Reading the interface of a minibinder against a phage tail assembly chaperone

The target is a tail assembly chaperone from an unclassified Caudoviricetes virus, or possibly one domain of it: MAKFKEDQLIVVSNHPAIRSEYVGRRGIIKQVLPAVEGRTQTYIVDLFGRREEGINPNLALLGIYFREVEIELEDATEVPEKELTNIKALLKDIDTEIKDVQDAAHRLQKWGFVDQGTQASYAAGTYSRIRDRFVQALKEDGVDIEQ

The starting binder has 87 residues: MSKKKKKELNDIEAQAYLRLAYKIPEYLQKWKKDGDVSYRQFKRVLKFFKILLEEVEALVEDNPELKKAYKKKKKYFEEREKELEEL

The site is mostly helical. The binder's first helix lies along target residues from Asn86 to Glu97 and from Gln119 to Arg133. The following loop sits by the target's Lys82 and Glu83, and the second helix reaches its Ile130, Arg133 and Phe134.

Every structure here, and every gain, loss or tie, is a computed estimate and not a measurement. Each design is compared with the current lead, initially the starting binder, and edits carry forward only when the design ranks better.

Problem. What happens when L9M and I12Q are made together in the first helix?

Solution. The design ranks worse. Binder Leu9 and Ile12 both rest against the target's Tyr122, with Ile12 also meeting Gln119 and Ala123. The variant cannot be placed reliably. A polar glutamine may suit this patch poorly, but the two edits cannot be separated.

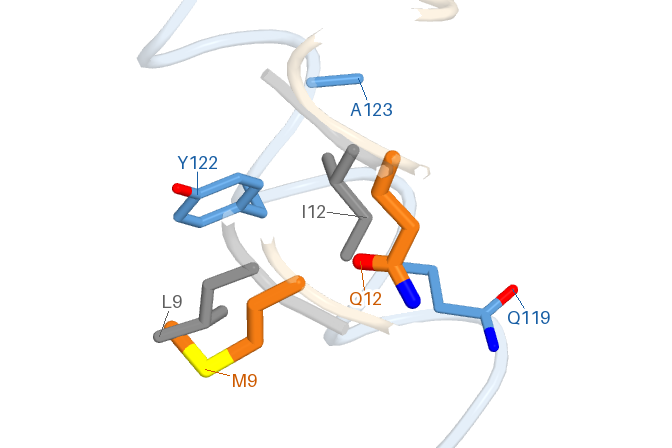
L9M and I12Q near target Gln119, Tyr122 and Ala123, with old side chains gray, new ones orange and target residues blue. Only one of the repeated predictions is pictured each time, with dashes for its possible hydrogen bonds; the discussion ignores those that don't recur across predictions.

Problem. How does E85W, in the third helix, fare?

Solution. The ranking is about the same. Binder Glu85 has no consistent partner on the target. Tryptophan forms a hydrogen bond with target Gly49, but between backbones, so its large ring seems to add little.

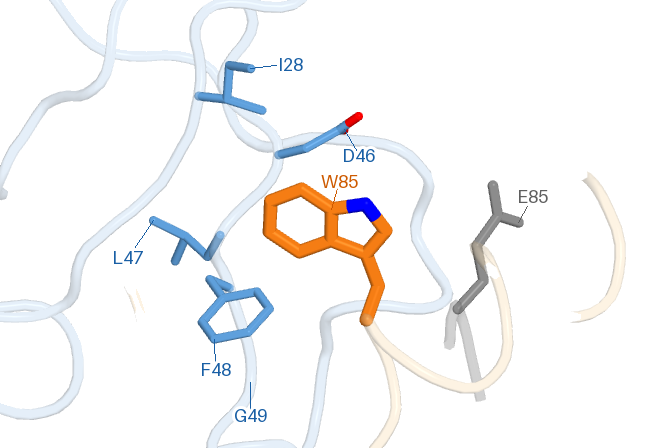
E85W with target Ile28, Phe48 and Gly49.

Problem. What does R40K do in the second helix?

Solution. It makes little difference. Binder Arg40 only grazes target Phe48, whereas lysine leans on target Leu9, and binder Glu13 gains a hydrogen bond to target Tyr122. Keeping a long, positive side chain may be why the swap is tolerated.

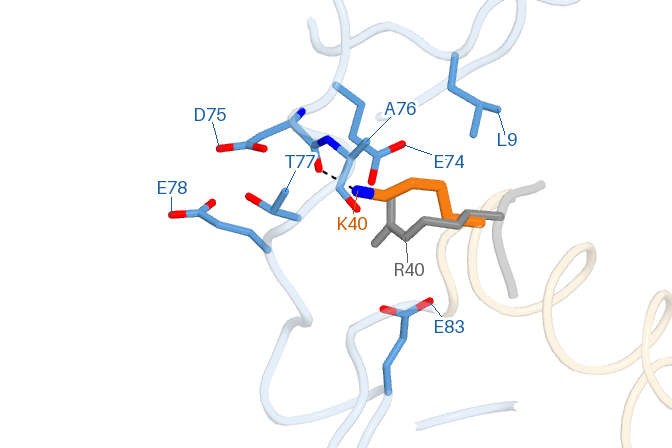
R40K near target Leu9, Ala76 and Glu83, with the old binder overlaid on the new pose.

Problem. What follows from E13P in the first helix?

Solution. This design ranks far worse. Binder Glu13 lies against target Thr126, and with proline no dependable binding arrangement emerges. Proline lacks the backbone NH that a helix uses for hydrogen bonding, so it probably distorts this stretch.

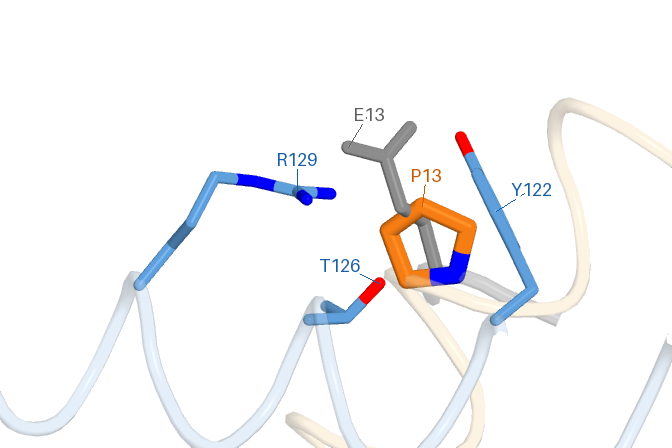
E13P near target Tyr122, Thr126 and Arg129, with the variant overlaid on the earlier pose.

Problem. How does L52K, in the second helix, compare?

Solution. It ranks worse. Binder Leu52 makes a nonpolar contact with target Ile130, while the lysine variant's placement is uncertain. A positive charge is plausibly unwelcome beside that isoleucine and the target's Arg133.

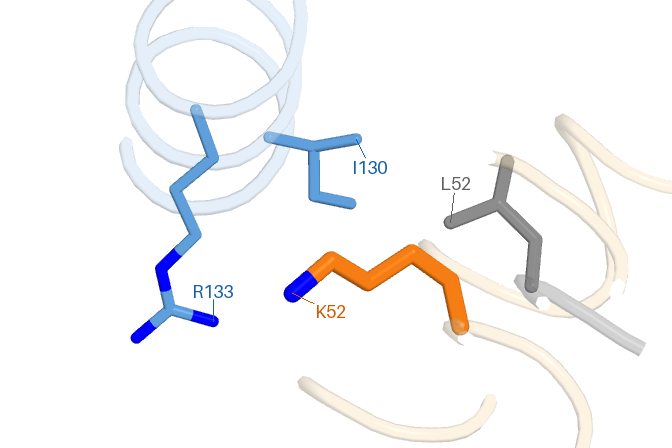
L52K with target Ile130 and Arg133.

Problem. And L52I at the same position?

Solution. The design ranks better and becomes the current lead. Isoleucine keeps the contact with target Ile130, and the binder shifts. Its Glu13 gains a hydrogen bond to target Tyr122 and its Arg40 meets target Ala76, while its Tyr27 stops pressing against target Asp93. The gain may owe more to this repositioning than to the side chain itself.

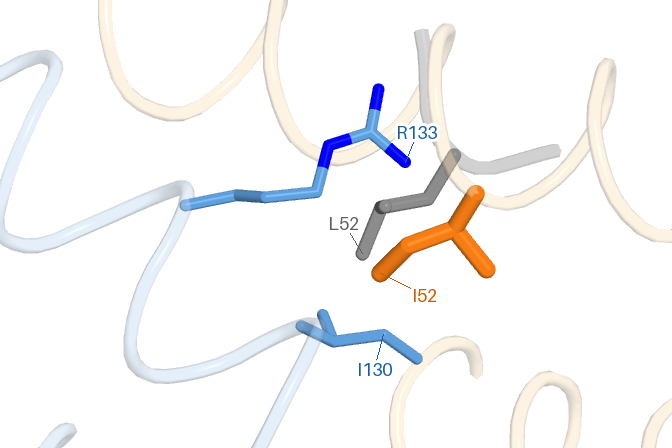
L52I with target Ile130 and Arg133.

Problem. What is the effect of D36L, in the loop after the first helix?

Solution. The result ranks worse. Binder Asp36 has a salt bridge to target Lys82 and a backbone hydrogen bond to target Asn86. Leucine touches Lys82 but keeps neither bond, and binder Trp31 loses target Ile87 and Leu90. In this setting, those losses seem to outweigh the contacts gained elsewhere.

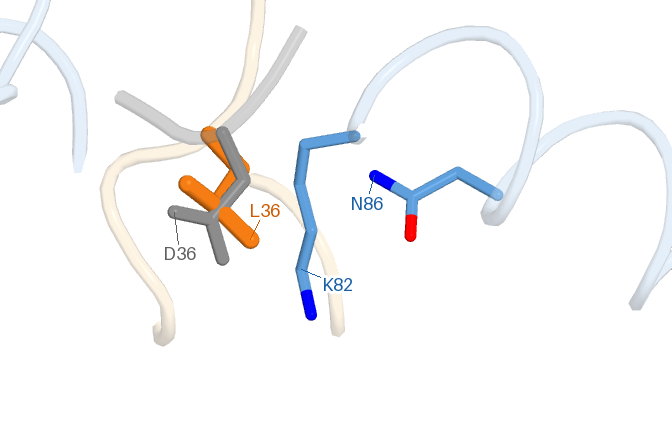
D36L near target Lys82 and Asn86, with the old binder overlaid on the new pose.

Problem. What if E8Y, in the first helix, is paired with D36S in the loop?

Solution. The pair ranks worse. Tyrosine preserves binder Glu8's hydrogen bond to target Gln119 and also lies against that residue. Serine hydrogen-bonds to target Asn86 but gives up the salt bridge to Lys82. That loss could matter, though neither edit is tested alone.

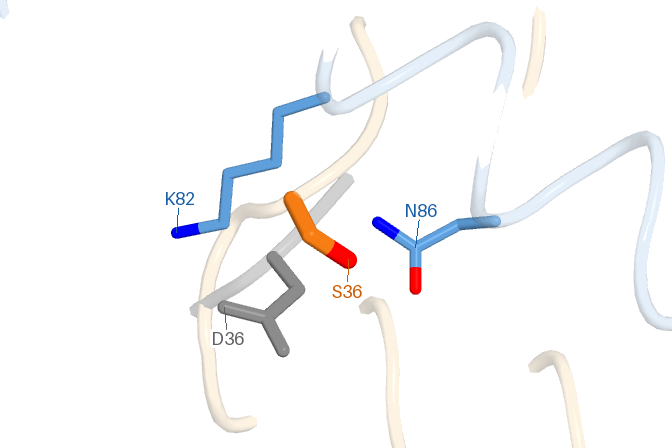
D36S with target Lys82 and Asn86.

Problem. How does Q41I fare in the second helix?

Solution. It ranks better, giving a new current lead. Binder Gln41 sits against target Glu83 and Ile87. Isoleucine keeps Ile87 and trades Glu83 for Val143, so a nonpolar side chain now has nonpolar partners, a likely source of the gain. Binder Asp36 also moves from target Lys82 toward Asn86, and binder Tyr27 settles back against target Asp93.

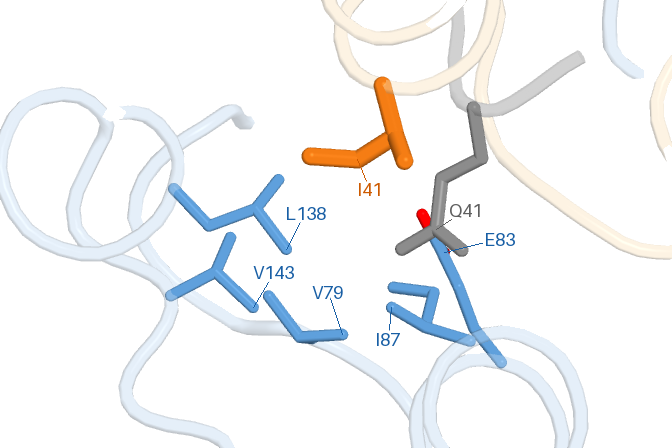
Q41I with target Glu83, Ile87, Leu138 and Val143.

Problem. What does E13D do in the first helix?

Solution. The design ranks level with the current lead. Binder Glu13 hydrogen-bonds to target Tyr122 and touches Thr126, while the shorter aspartate touches and hydrogen-bonds to both. Either acid appears adequate, and the added contacts bring no clear benefit.

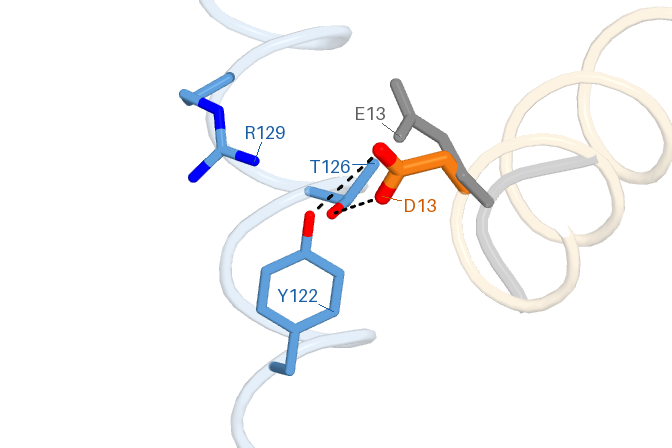
E13D with target Tyr122, Thr126 and Arg129.

Problem. What comes of Y27V, later in the first helix?

Solution. It ranks far worse. Binder Tyr27 spans target Ala89, Leu90 and Asp93 and hydrogen-bonds to Asp93. Valine reaches only Leu90, and binder Lys23 also stops resting against Asp93. This spot seems to need the ring's reach, its hydroxyl, or both.

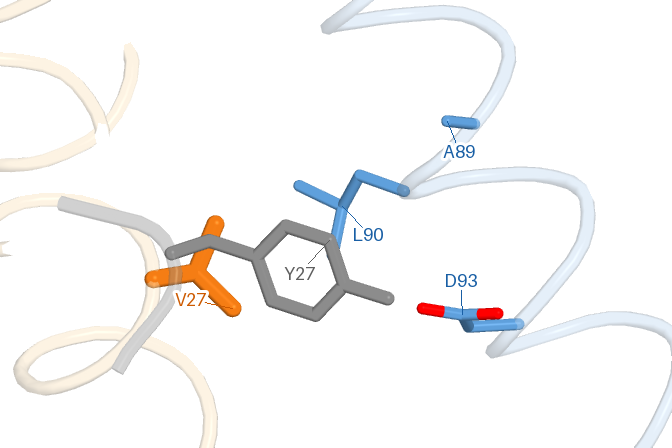
Y27V with target Ala89, Leu90 and Asp93.

Problem. How do E13R in the first helix and D36W in the loop fare together?

Solution. The combination ranks far worse. Arginine loses binder Glu13's hydrogen bond to target Tyr122 and brings positive charge close to target Arg129. Tryptophan abandons target Asn86, backbone bond included, for Gly24 and Lys82. Either charge repulsion or a disturbed loop could be responsible.

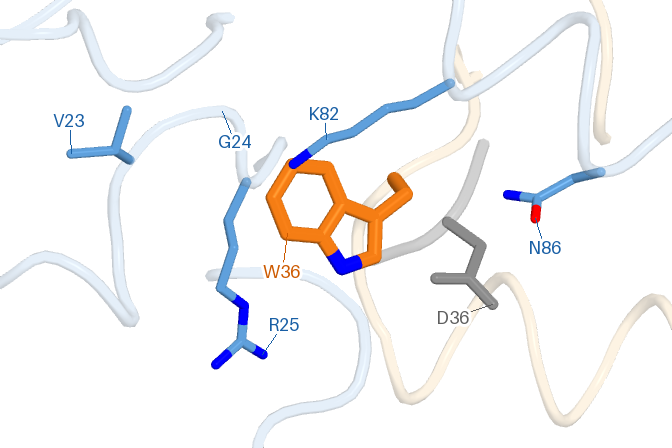
D36W with target Gly24, Lys82 and Asn86.

Problem. What does A16P do midway along the first helix?

Solution. The design ranks worse. Binder Ala16 nestles against target Thr126 and Tyr127, and proline exchanges Thr126 for Val101. Binder Leu9 and Ile12 lose their hold on target Tyr122, and binder Glu13 leaves Thr126, suggesting that proline unsettles the preceding turns.

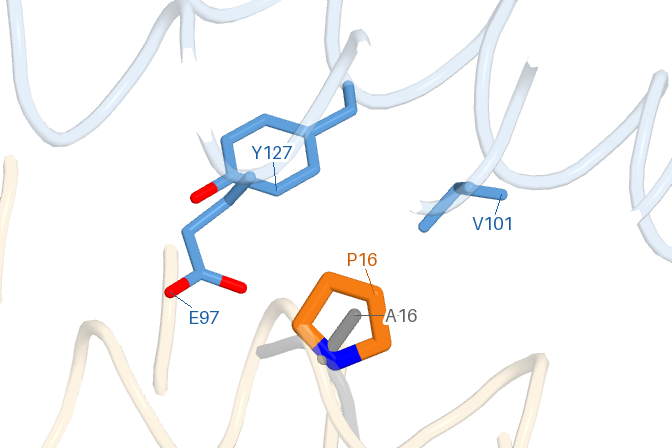
A16P near target Glu97, Val101 and Tyr127, with the old binder overlaid on the new pose.

Problem. How does V37Q, in the loop, compare?

Solution. It ranks far worse. Binder Val37 sits against target Glu83, whereas glutamine only brushes Glu83 and Arg26. Next door, binder Asp36 loses target Asn86, including the backbone hydrogen bond. The compact, branched valine may help hold the loop in shape.

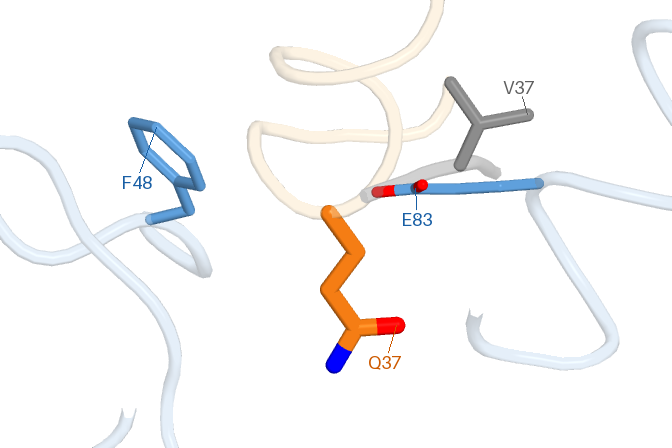
V37Q near target Phe48 and Glu83, with the old binder overlaid on the new pose.

Problem. What happens with D36L now that the binder carries Q41I?

Solution. This time it ranks better, and the design becomes the current lead. Leucine keeps both the contact with target Asn86 and the backbone hydrogen bond to it, while binder Tyr17 gains target Thr126. Binder Asp36 no longer has a salt bridge to target Lys82 to lose, which may explain the reversal. An edit's value can depend on the rest of the binder.

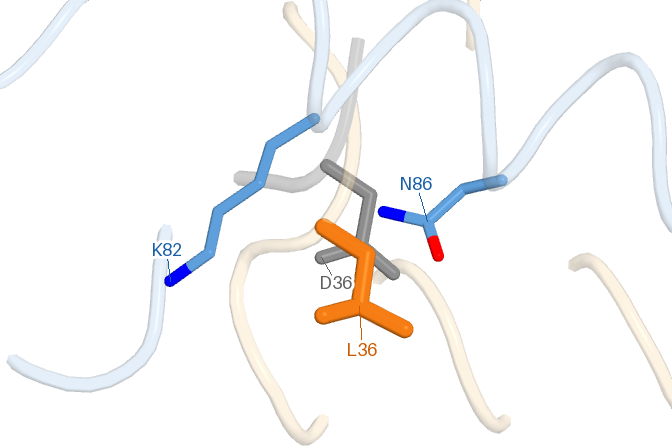
D36L with target Lys82 and Asn86.

Problem. What does I52L do, restoring the original residue in the second helix?

Solution. The ranking hardly moves. Both side chains now only skim target Ile130. The binder shifts and its Arg44 loses a salt bridge to target Glu140, at no evident cost. Isoleucine's earlier advantage does not show in this background.

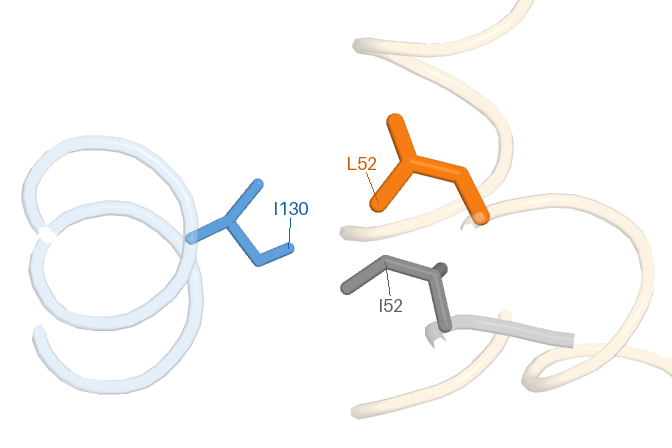
I52L with target Ile130.

Problem. How does Y39L fare at the start of the second helix?

Solution. It ranks about the same. Binder Tyr39 touches target Ile28 and Phe48, and leucine retains only Phe48. Binder Arg44 again loses its salt bridge to target Glu140. Neither lost contact appears essential.

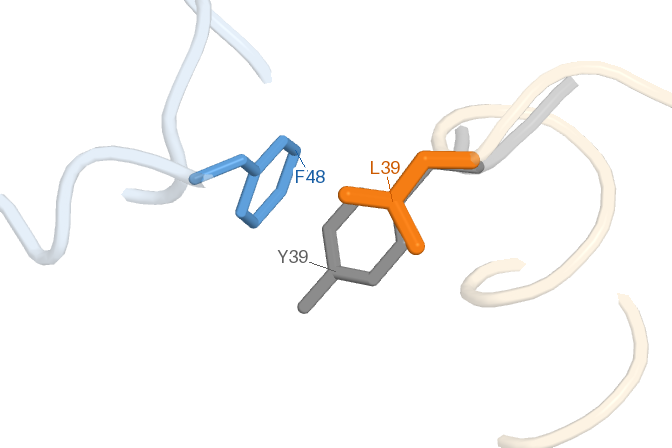
Y39L with target Phe48.

Problem. What follows from K32R in the first helix together with R40I in the second?

Solution. The design ranks far worse. Binder Lys32 scarcely meets target Gly49, while binder Arg40 lies against target Leu9 and hydrogen-bonds to the backbone of Asp141. The variant has no reliable placement. Isoleucine's side chain cannot make that bond, making R40I the likelier cause, but this pair cannot establish it.

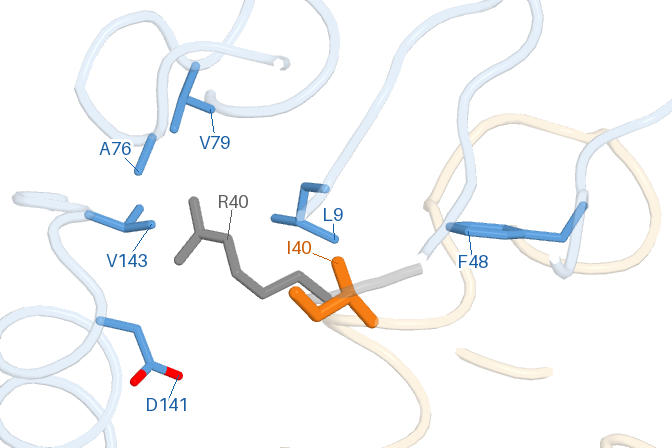
R40I near target Leu9, Asp141 and Val143, with the variant overlaid on the earlier pose.

Problem. What if Y17H in the first helix is combined with I52L in the second?

Solution. The design ranks better and takes over as the current lead. Histidine keeps binder Tyr17's contact with target Ile130 but gives up Thr126 and a hydrogen bond to Arg133. Position 52 still only skims Ile130. Since I52L alone is neutral on the same lead, the gain probably comes from Y17H, alone or in concert with it. The contacts do not explain why.

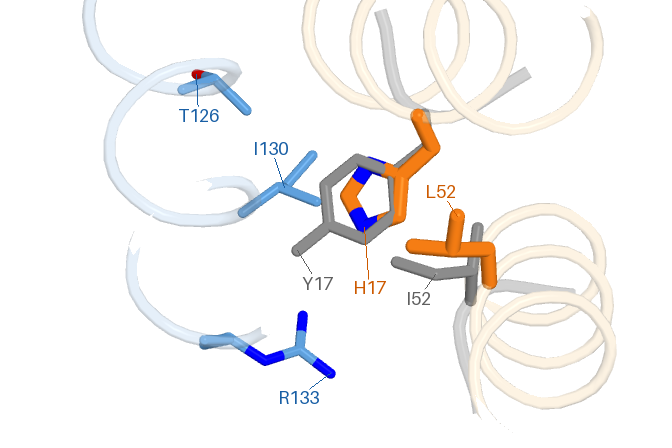
Y17H and I52L with target Thr126, Ile130 and Arg133.

That design is the best overall. It ranks far better than the start and has a confidently predicted interface. It carries Y17H, D36L and Q41I, with position 52 back at leucine: MSKKKKKELNDIEAQAHLRLAYKIPEYLQKWKKDGLVSYRIFKRVLKFFKILLEEVEALVEDNPELKKAYKKKKKYFEEREKELEEL

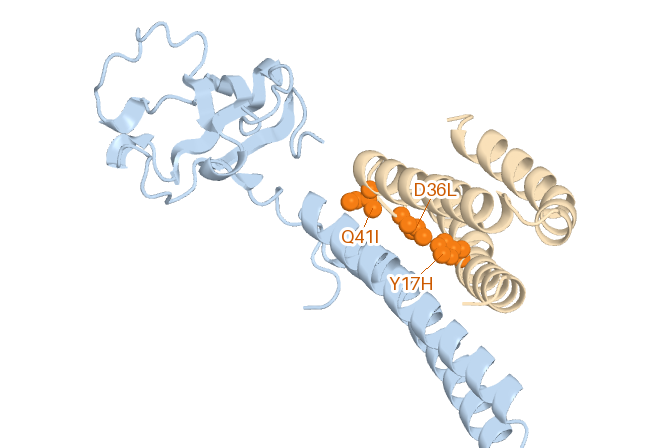
The final complex, with the target pale blue, the binder pale orange and side chains that differ from the start as orange spheres.

The predictions favor an unbroken first helix laying nonpolar side chains along the target. Binder Leu9 and Ile12 cover target Tyr122, and binder Ala16 and Leu20 meet target Tyr127. Position 13 accepts either acid, and histidine is preferred to tyrosine at 17, at least alongside Leu52. Binder Tyr27 is favored for spanning target Ala89, Leu90 and Asp93. Binder Trp31 against target Leu90, and salt bridges from binder Arg19 and Lys23 to the target's Glu97 and Asp93 patch, are modelled but never tested by edits.

In the loop, the predictions favor valine at 37 and a backbone hydrogen bond from 36 to target Asn86, with leucine helping at 36 once Ile41 is present. In the second helix they favor a long, positive residue at 40, isoleucine at 41 against target Ile87 and Val143, and leucine or isoleucine at 52. The unedited binder Arg44, Phe48 and Glu55 complete that face, meeting target Asp141, Phe134 and Arg133 respectively.

They disfavor proline at binder position 13 or 16, valine at 27, glutamine at 37 and lysine at 52. Glutamine at 12, arginine at 13, serine or tryptophan at 36 and isoleucine at 40 also merit caution, though each appears only within a pair of edits.